Q: The target is citrate lyase acyl carrier protein: MEIKKPALAGTLESSDCIVSVEPSMDNTIEINLTSTVKKQFGNEIIKVAKETLKNLGVNSVVMEINDKGALNCVIEARIEAAVCRASEINEFDWGNYKCQD

The starting minibinder is: GNEEEPKKEMDEALKKLKKSPKPDNEVSLKIKIILKDKNGKVKFKRTYKVSKKEVKELNYSPDKLFDSIMSGIRDVIKYKEIEVTLIIQ

Here is the predicted structure of the unmutated complex.
Amino acid sequence: MEIKKPALAGTLESSDCIVSVEPSMDNTIEINLTSTVKKQFGNEIIKVAKETLKNLGVNSVVMEINDKGALNCVIEARIEAAVCRASEINEFDWGNYKCQD
Amino acid sequence: GNEEEPKKEMDEALKKLKKSPKPDNEVSLKIKIILKDKNGKVKFKRTYKVSKKEVKELNYSPDKLFDSIMSGIRDVIKYKEIEVTLIIQ
């Protein structure tokens, strides 16, 4: 998927995160993390974000994650929603999106 | 079905995960969410993994997960009538 415009998903409520994405001018992946649990989970959150972007076929993005203690699966869901919004794709095959069980 | 039964089922599964006597790093749930339209066509399918370690270390409230995931899915799925199937492993 291609990031064509700024978009965001999620909330700043406890146990949630907000994810924003925007086009990268350098054709790079930049992930900036703010998290209340950064010392404990920061490296894992970055790993989850990179894997989610790979699965979405995103190779160029500036992503900001502001996390208030979300589970990894919530972070994945917010990234997917933000990317979907930013790509301007109305239909995506979510039924066959990932090969893993 | 409506979202009340799947939400209740997920909330209970997370409560059981948090209370499990097994070591934190050995217990997780796999949560498969399948959304189908009125004709039975799969429109969304994802498997999520939730570890006991995450739930405990974050003090995650079991009643928040279903709504958090479904709000994200509804942003990308534009169907009025969606049947939610939840598989917990």
């Amino acid at each position: 998927m291609e990031i064509k415009k700024p978009a965001l998903a999620g909330t700043l409520e406890s146990s949630d995160c907000i994810v924003s994405v925007e086009p990268s001018m350098d054709n790079t992946i930049e992930i900036n993390l703010t998290s209340t649990v950064k010392k404990q989970f920061g490296n894992e959150i970055i790993k989850v974000a990179k894997e989610t972007l790979k699965n979405l076929g995103v190779n160029s993005v500036v992503m900001e994650i502001n996390d208030k203690g979300a589970l990894n699966c919530v972070i994945e869901a917010r990234i997917e929603a933000a990317v979907c919004r930013a790509s301007e794709i109305n239909e995506f095959d979510w039924g066959n999106y990932k090969c893993q069980d | 079905g409506n979202e009340e039964e799947p939400k209740k089922e997920m909330d209970e599964a997370l409560k059981k995960l948090k209370k499990s006597p097994k070591p934190d790093n050995e217990v997780s749930l796999k949560i498969k969410i399948i959304l189908k339209d009125k004709n039975g066509k799969v429109k969304f399918k994802r498997t999520y993994k939730v570890s006991k370690k995450e739930v405990k270390e974050l003090n995650y409230s079991p009643d928040k997960l279903f709504d958090s995931i479904m709000s994200g899915i509804r942003d990308v799925i534009k169907y009025k009538e969606i049947e939610v199937t939840l598989i917990i492993q």

A: The structures, and the effect of every swap, are computed rather than measured.

Q: What would you expect from V76P+I87K in the starting binder?

A: Expect much weaker binding, so the start remains the baseline. V76, in the binder's third helix, rests against target A81, C84 and W94. Proline keeps no stable contact and the binder shifts, perhaps because proline disrupts helices. Binder position 87 has no lasting contact either way, but may share the blame.

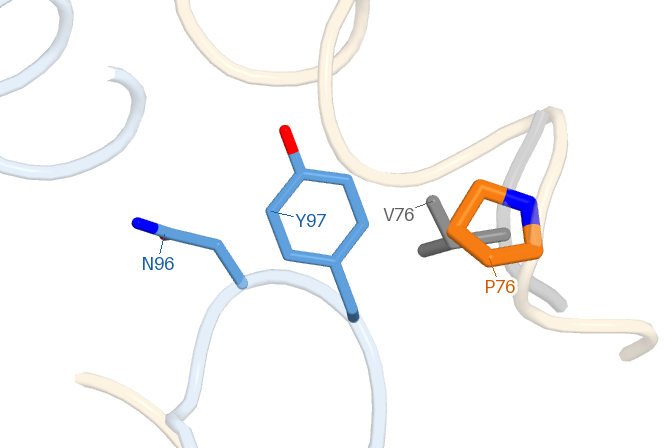
V76P near target N96 and Y97, with the old side chain gray and overlaid on the new pose, the new one orange and target residues blue. Here and below, any dashes link polar atoms that lie close in one sampled model; only those that persist from model to model count as bonds in the text.

Q: Is E57D+S71E worse at binding than the baseline?

A: No, it is predicted to be better, and becomes the baseline. Binder position 57 touches target F41 before and after. In the third helix, E71 replaces serine's hydrogen bond to target R78 with salt bridges to R78 and R85. That charge pairing plausibly helps, though neither swap is tried alone.

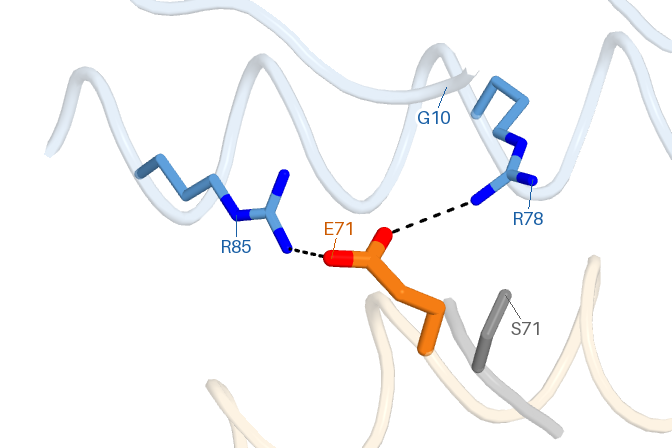
S71E with target G10, R78 and R85.

Q: Up, down or flat: binding after K64R+G72E?

A: Far down, by prediction. Binder R64 trades a hydrogen bond to the target's S14 backbone for a salt bridge with D16, but approaches the positive R78. Binder E72 lands near the target's negative E80. Either repulsion could hurt.

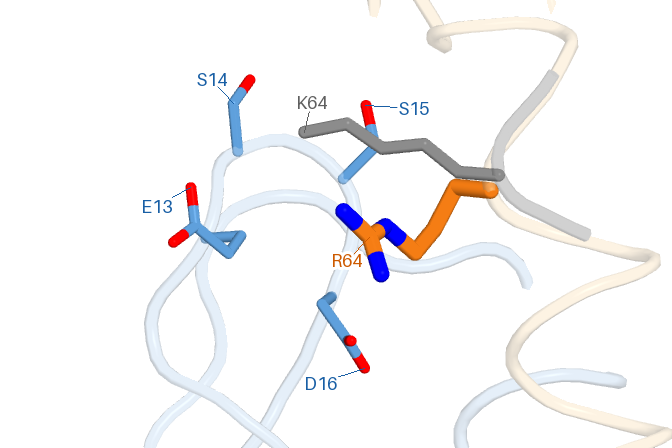
K64R with target E13, S14, S15 and D16.

Q: Is K43L+R46I going to bind worse?

A: Yes, it is modelled as worse. Both swaps sit on the binder's second strand. Position 43 loses its backbone hydrogen bond with target G95. I46 still touches target Y97 and K98 but cannot make arginine's salt bridges to E76 and E80, a likely cost.

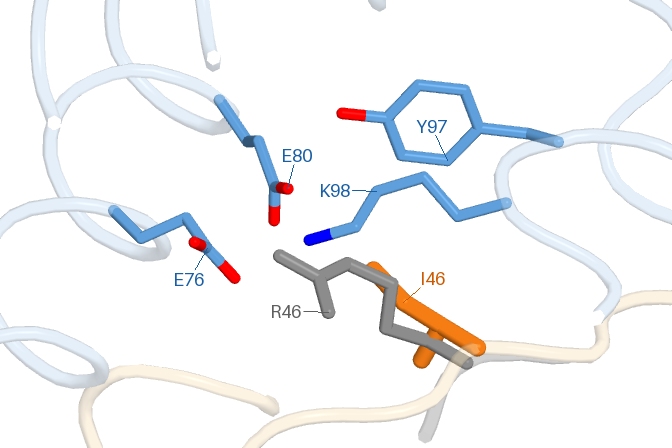
R46I with target E76, E80, Y97 and K98.

Q: Would you label G72M a gain, a loss or neutral?

A: A predicted loss. The binder's glycine only grazes target A81 and R85, while methionine lies against A77 and A81. Added contact doesn't help here, perhaps because a long side chain crowds this face of the helix.

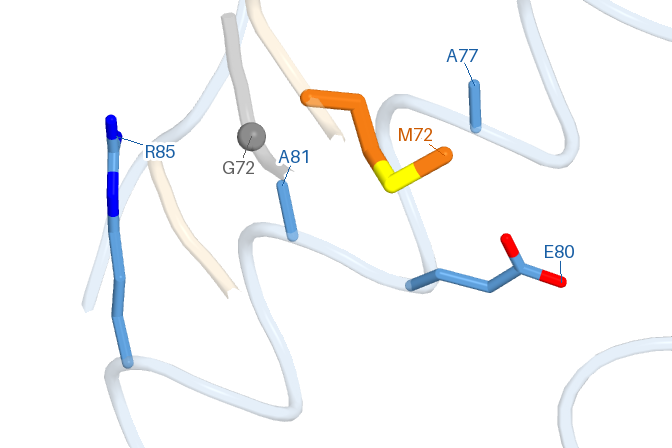
G72M with target A77, E80, A81 and R85.

Q: What would you expect from E71Q+V76I?

A: Expect stronger binding, probably, and this design becomes the baseline. Binder Q71 exchanges the arginine salt bridges for hydrogen bonds to target E13 and D16, while I76 keeps target W94 but leaves C84. The binder repositions, and its Y60 gains hydrogen bonds to target S15 and the G69 backbone. Neither swap can be credited alone.

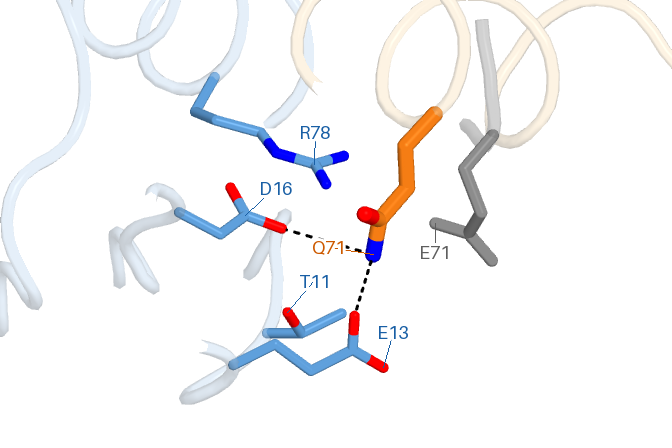
E71Q with target T11, E13, D16 and R78, the old binder overlaid on the new pose.

Q: Is V50Y worse at binding than this baseline?

A: Yes, it is predicted to be far worse. V50, on the binder's second strand, nestles against target L71. Tyrosine may be too large there, but the design cannot be placed reliably on the target, so its contacts are unknown.

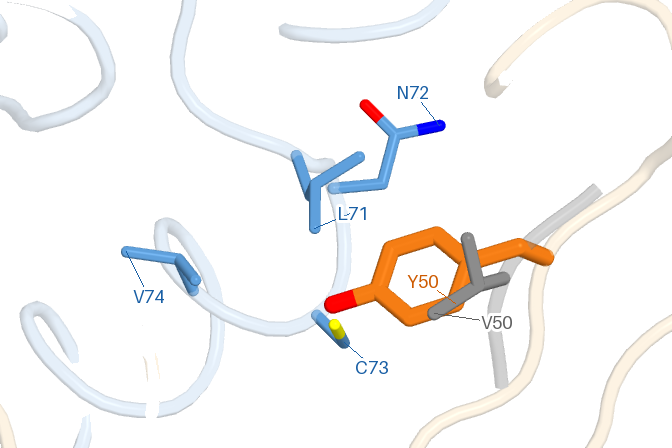
V50Y overlaid on the earlier pose, with target L71, N72, C73 and V74.

Q: Does binding go up, go down or stay flat after T47G?

A: Down, as computed. Binder T47 only brushes target C99, and glycine has no stable contact. Elsewhere, binder R46 loses target C99 and binder V50 loses target L71. Glycine's flexibility may loosen the strand carrying both.

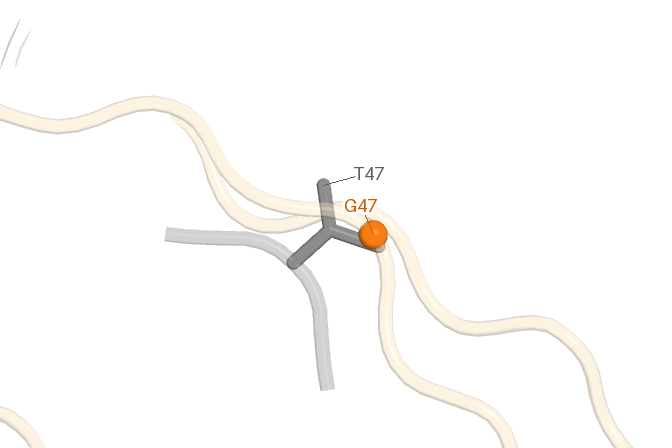
T47G, with no target residue close enough to draw.

Q: Will F44A+K64Q bind worse?

A: Yes, worse in the prediction. Binder A44 still meets target W94, though with less surface to offer than phenylalanine. Binder Q64 moves from target S15 to hydrogen bonds with E13 and the S14 backbone. The pose changes, and binder K45 loses its backbone pairing with target W94. The missing aromatic ring may contribute.

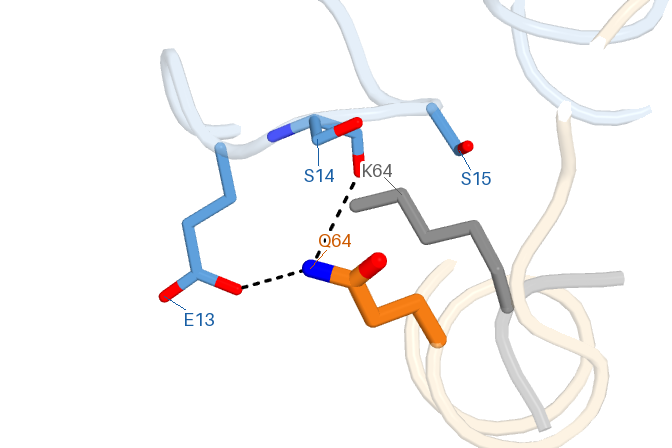
K64Q with target E13, S14 and S15, the old binder overlaid on the new pose.

Q: Gain, loss or neutral for K64S+I77V?

A: Neutral, by prediction, so the baseline stays. The binder's shortened side chains let go of target S15 and W94 respectively. Those contacts may be dispensable, or offset by new ones such as binder Y48's hydrogen bond to target E80.

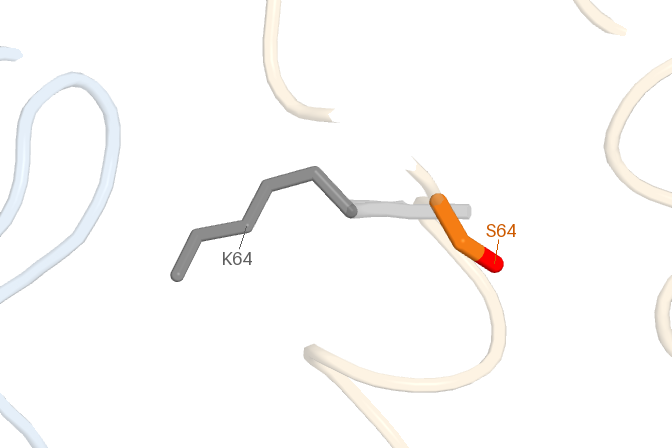
K64S, the old binder overlaid on the new pose, with no target residue close enough to draw.

Q: What would you expect with K64E+Q71Y?

A: Weaker binding is expected. Binder E64 hardly reaches target S15. Binder Y71 gives up glutamine's hydrogen bonds to target E13 and D16 and merely skims R78, so little seems to replace what is lost.

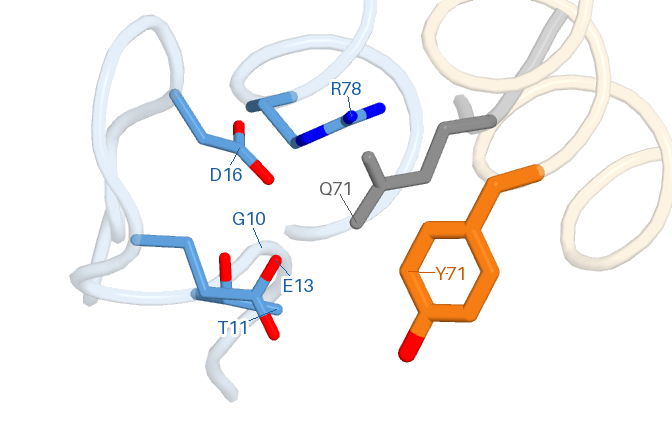
Q71Y with target G10, T11, E13, D16 and R78.

Q: Is L58V+G72Q a worse binder than the baseline?

A: Yes, it is computed to be worse. V58, in the binder's second helix, retains target V37 and F41 and adds G69. Binder Q72 reaches target A77 and hydrogen bonds to E80, while binder Y60 loses its hydrogen bonds. A long side chain at 72 may again fit poorly, but the contacts don't settle the cause.

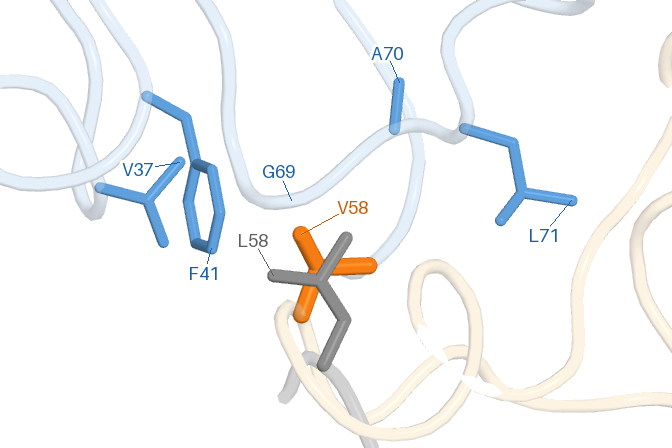
L58V with target V37, F41, G69, A70 and L71.

Q: Up, down or flat after R46M+Q71V?

A: Predicted binding is far down. Binder M46 touches target E80 and K98 but forfeits the salt bridges to E76 and E80. Binder V71 cannot keep the hydrogen bonds to target E13 and D16, and the binder shifts. Both polar losses could contribute.

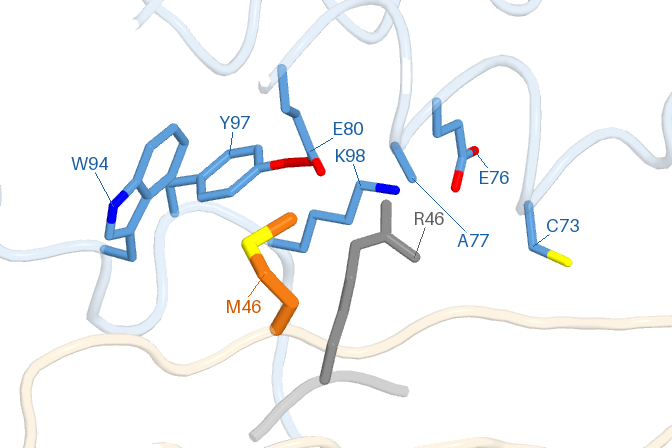
R46M with target C73, E76, A77, E80, W94, Y97 and K98.

Q: Is Q71E+G72D going to bind worse?

A: No, it is predicted to bind better, and becomes the baseline. Binder E71 trades its hydrogen bonds for a salt bridge to target R78, despite the negative D16 nearby. Where glycine scarcely reaches target R78, binder D72 forms salt bridges to R78 and R85, hydrogen bonds to the G10 backbone and fits against A9 and A81. A short acid seems to suit this basic patch, although the swaps come together.

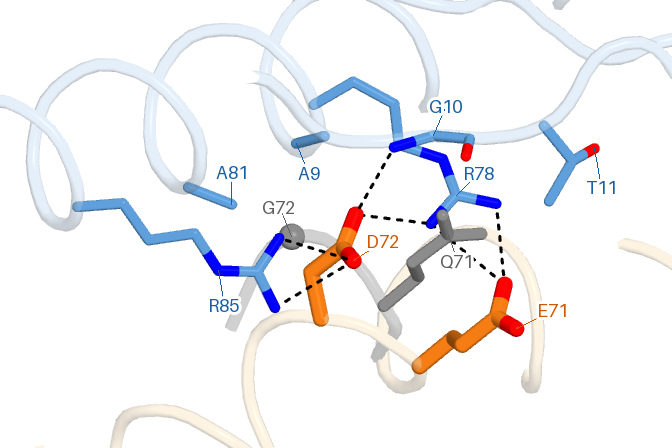
Q71E+G72D with target A9, G10, T11, R78, A81 and R85, the old binder overlaid on the new pose.

Q: How would you label I76V: gain, loss or neutral?

A: A predicted gain, and the new baseline. Binder V76 keeps target C84 and R85 but releases A81, while binder I69 gains target A77. The smaller side chain may let the helix settle better with D72 present.

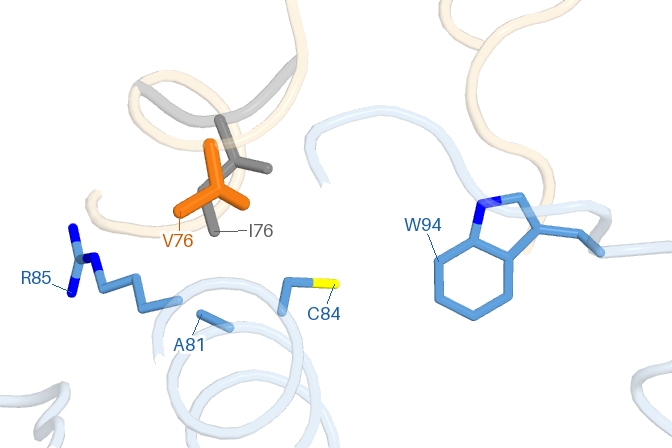
I76V with target A81, C84, R85 and W94.

Q: What would you expect from F44M+E71L?

A: Expect roughly unchanged binding, so the baseline stays. Binder position 44 moves from target W94 to F92. Binder L71 lies against target R78, losing the salt bridge but also the repulsion from D16, changes that may cancel.

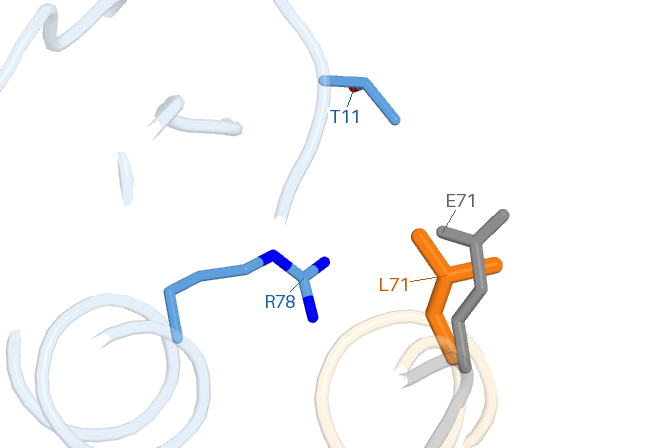
E71L with target T11 and R78.

Q: Which design ranks best overall?

A: The one with E57D+S71E+G72D relative to the start. It is predicted to bind far better, with a confidently modelled interface. Its sequence is: GNEEEPKKEMDEALKKLKKSPKPDNEVSLKIKIILKDKNGKVKFKRTYKVSKKEVKDLNYSPDKLFDSIMEDIRDVIKYKEIEVTLIIQ

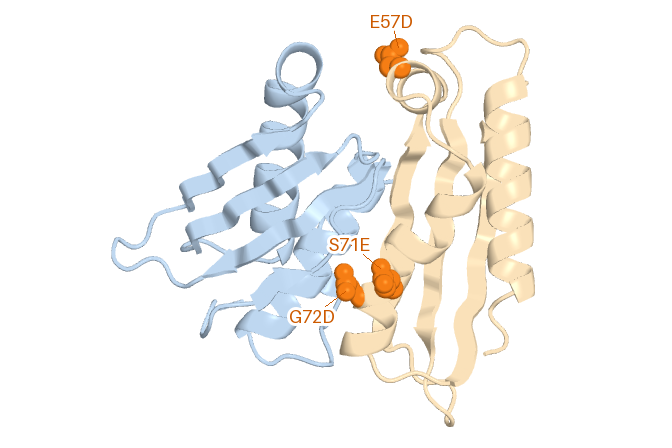
The final complex, target pale blue and binder pale orange, with side chains that differ from the start as orange spheres.

Q: What does this target want from a binder?

A: The predictions favor matched charges: a short acid at binder position 72, alongside D75, facing the target's R78 and R85 patch, and arginine at binder position 46 facing target E76 and E80. Binder position 71 is less strict, since glutamate, glutamine and leucine each appear in designs that improve or hold level.

They also favor keeping the hydrophobic contacts. Binder V50, L58, Y60 and L65 surround target L71, binder F44 meets target W94, and a compact valine at binder position 76 sits against target C84.

They disfavor tyrosine at binder position 50, glycine at strand position 47 and methionine at 72. On the less certain evidence of paired swaps, they also argue against glutamate or glutamine at 72, proline at 76, and replacing R46 with a hydrophobic side chain.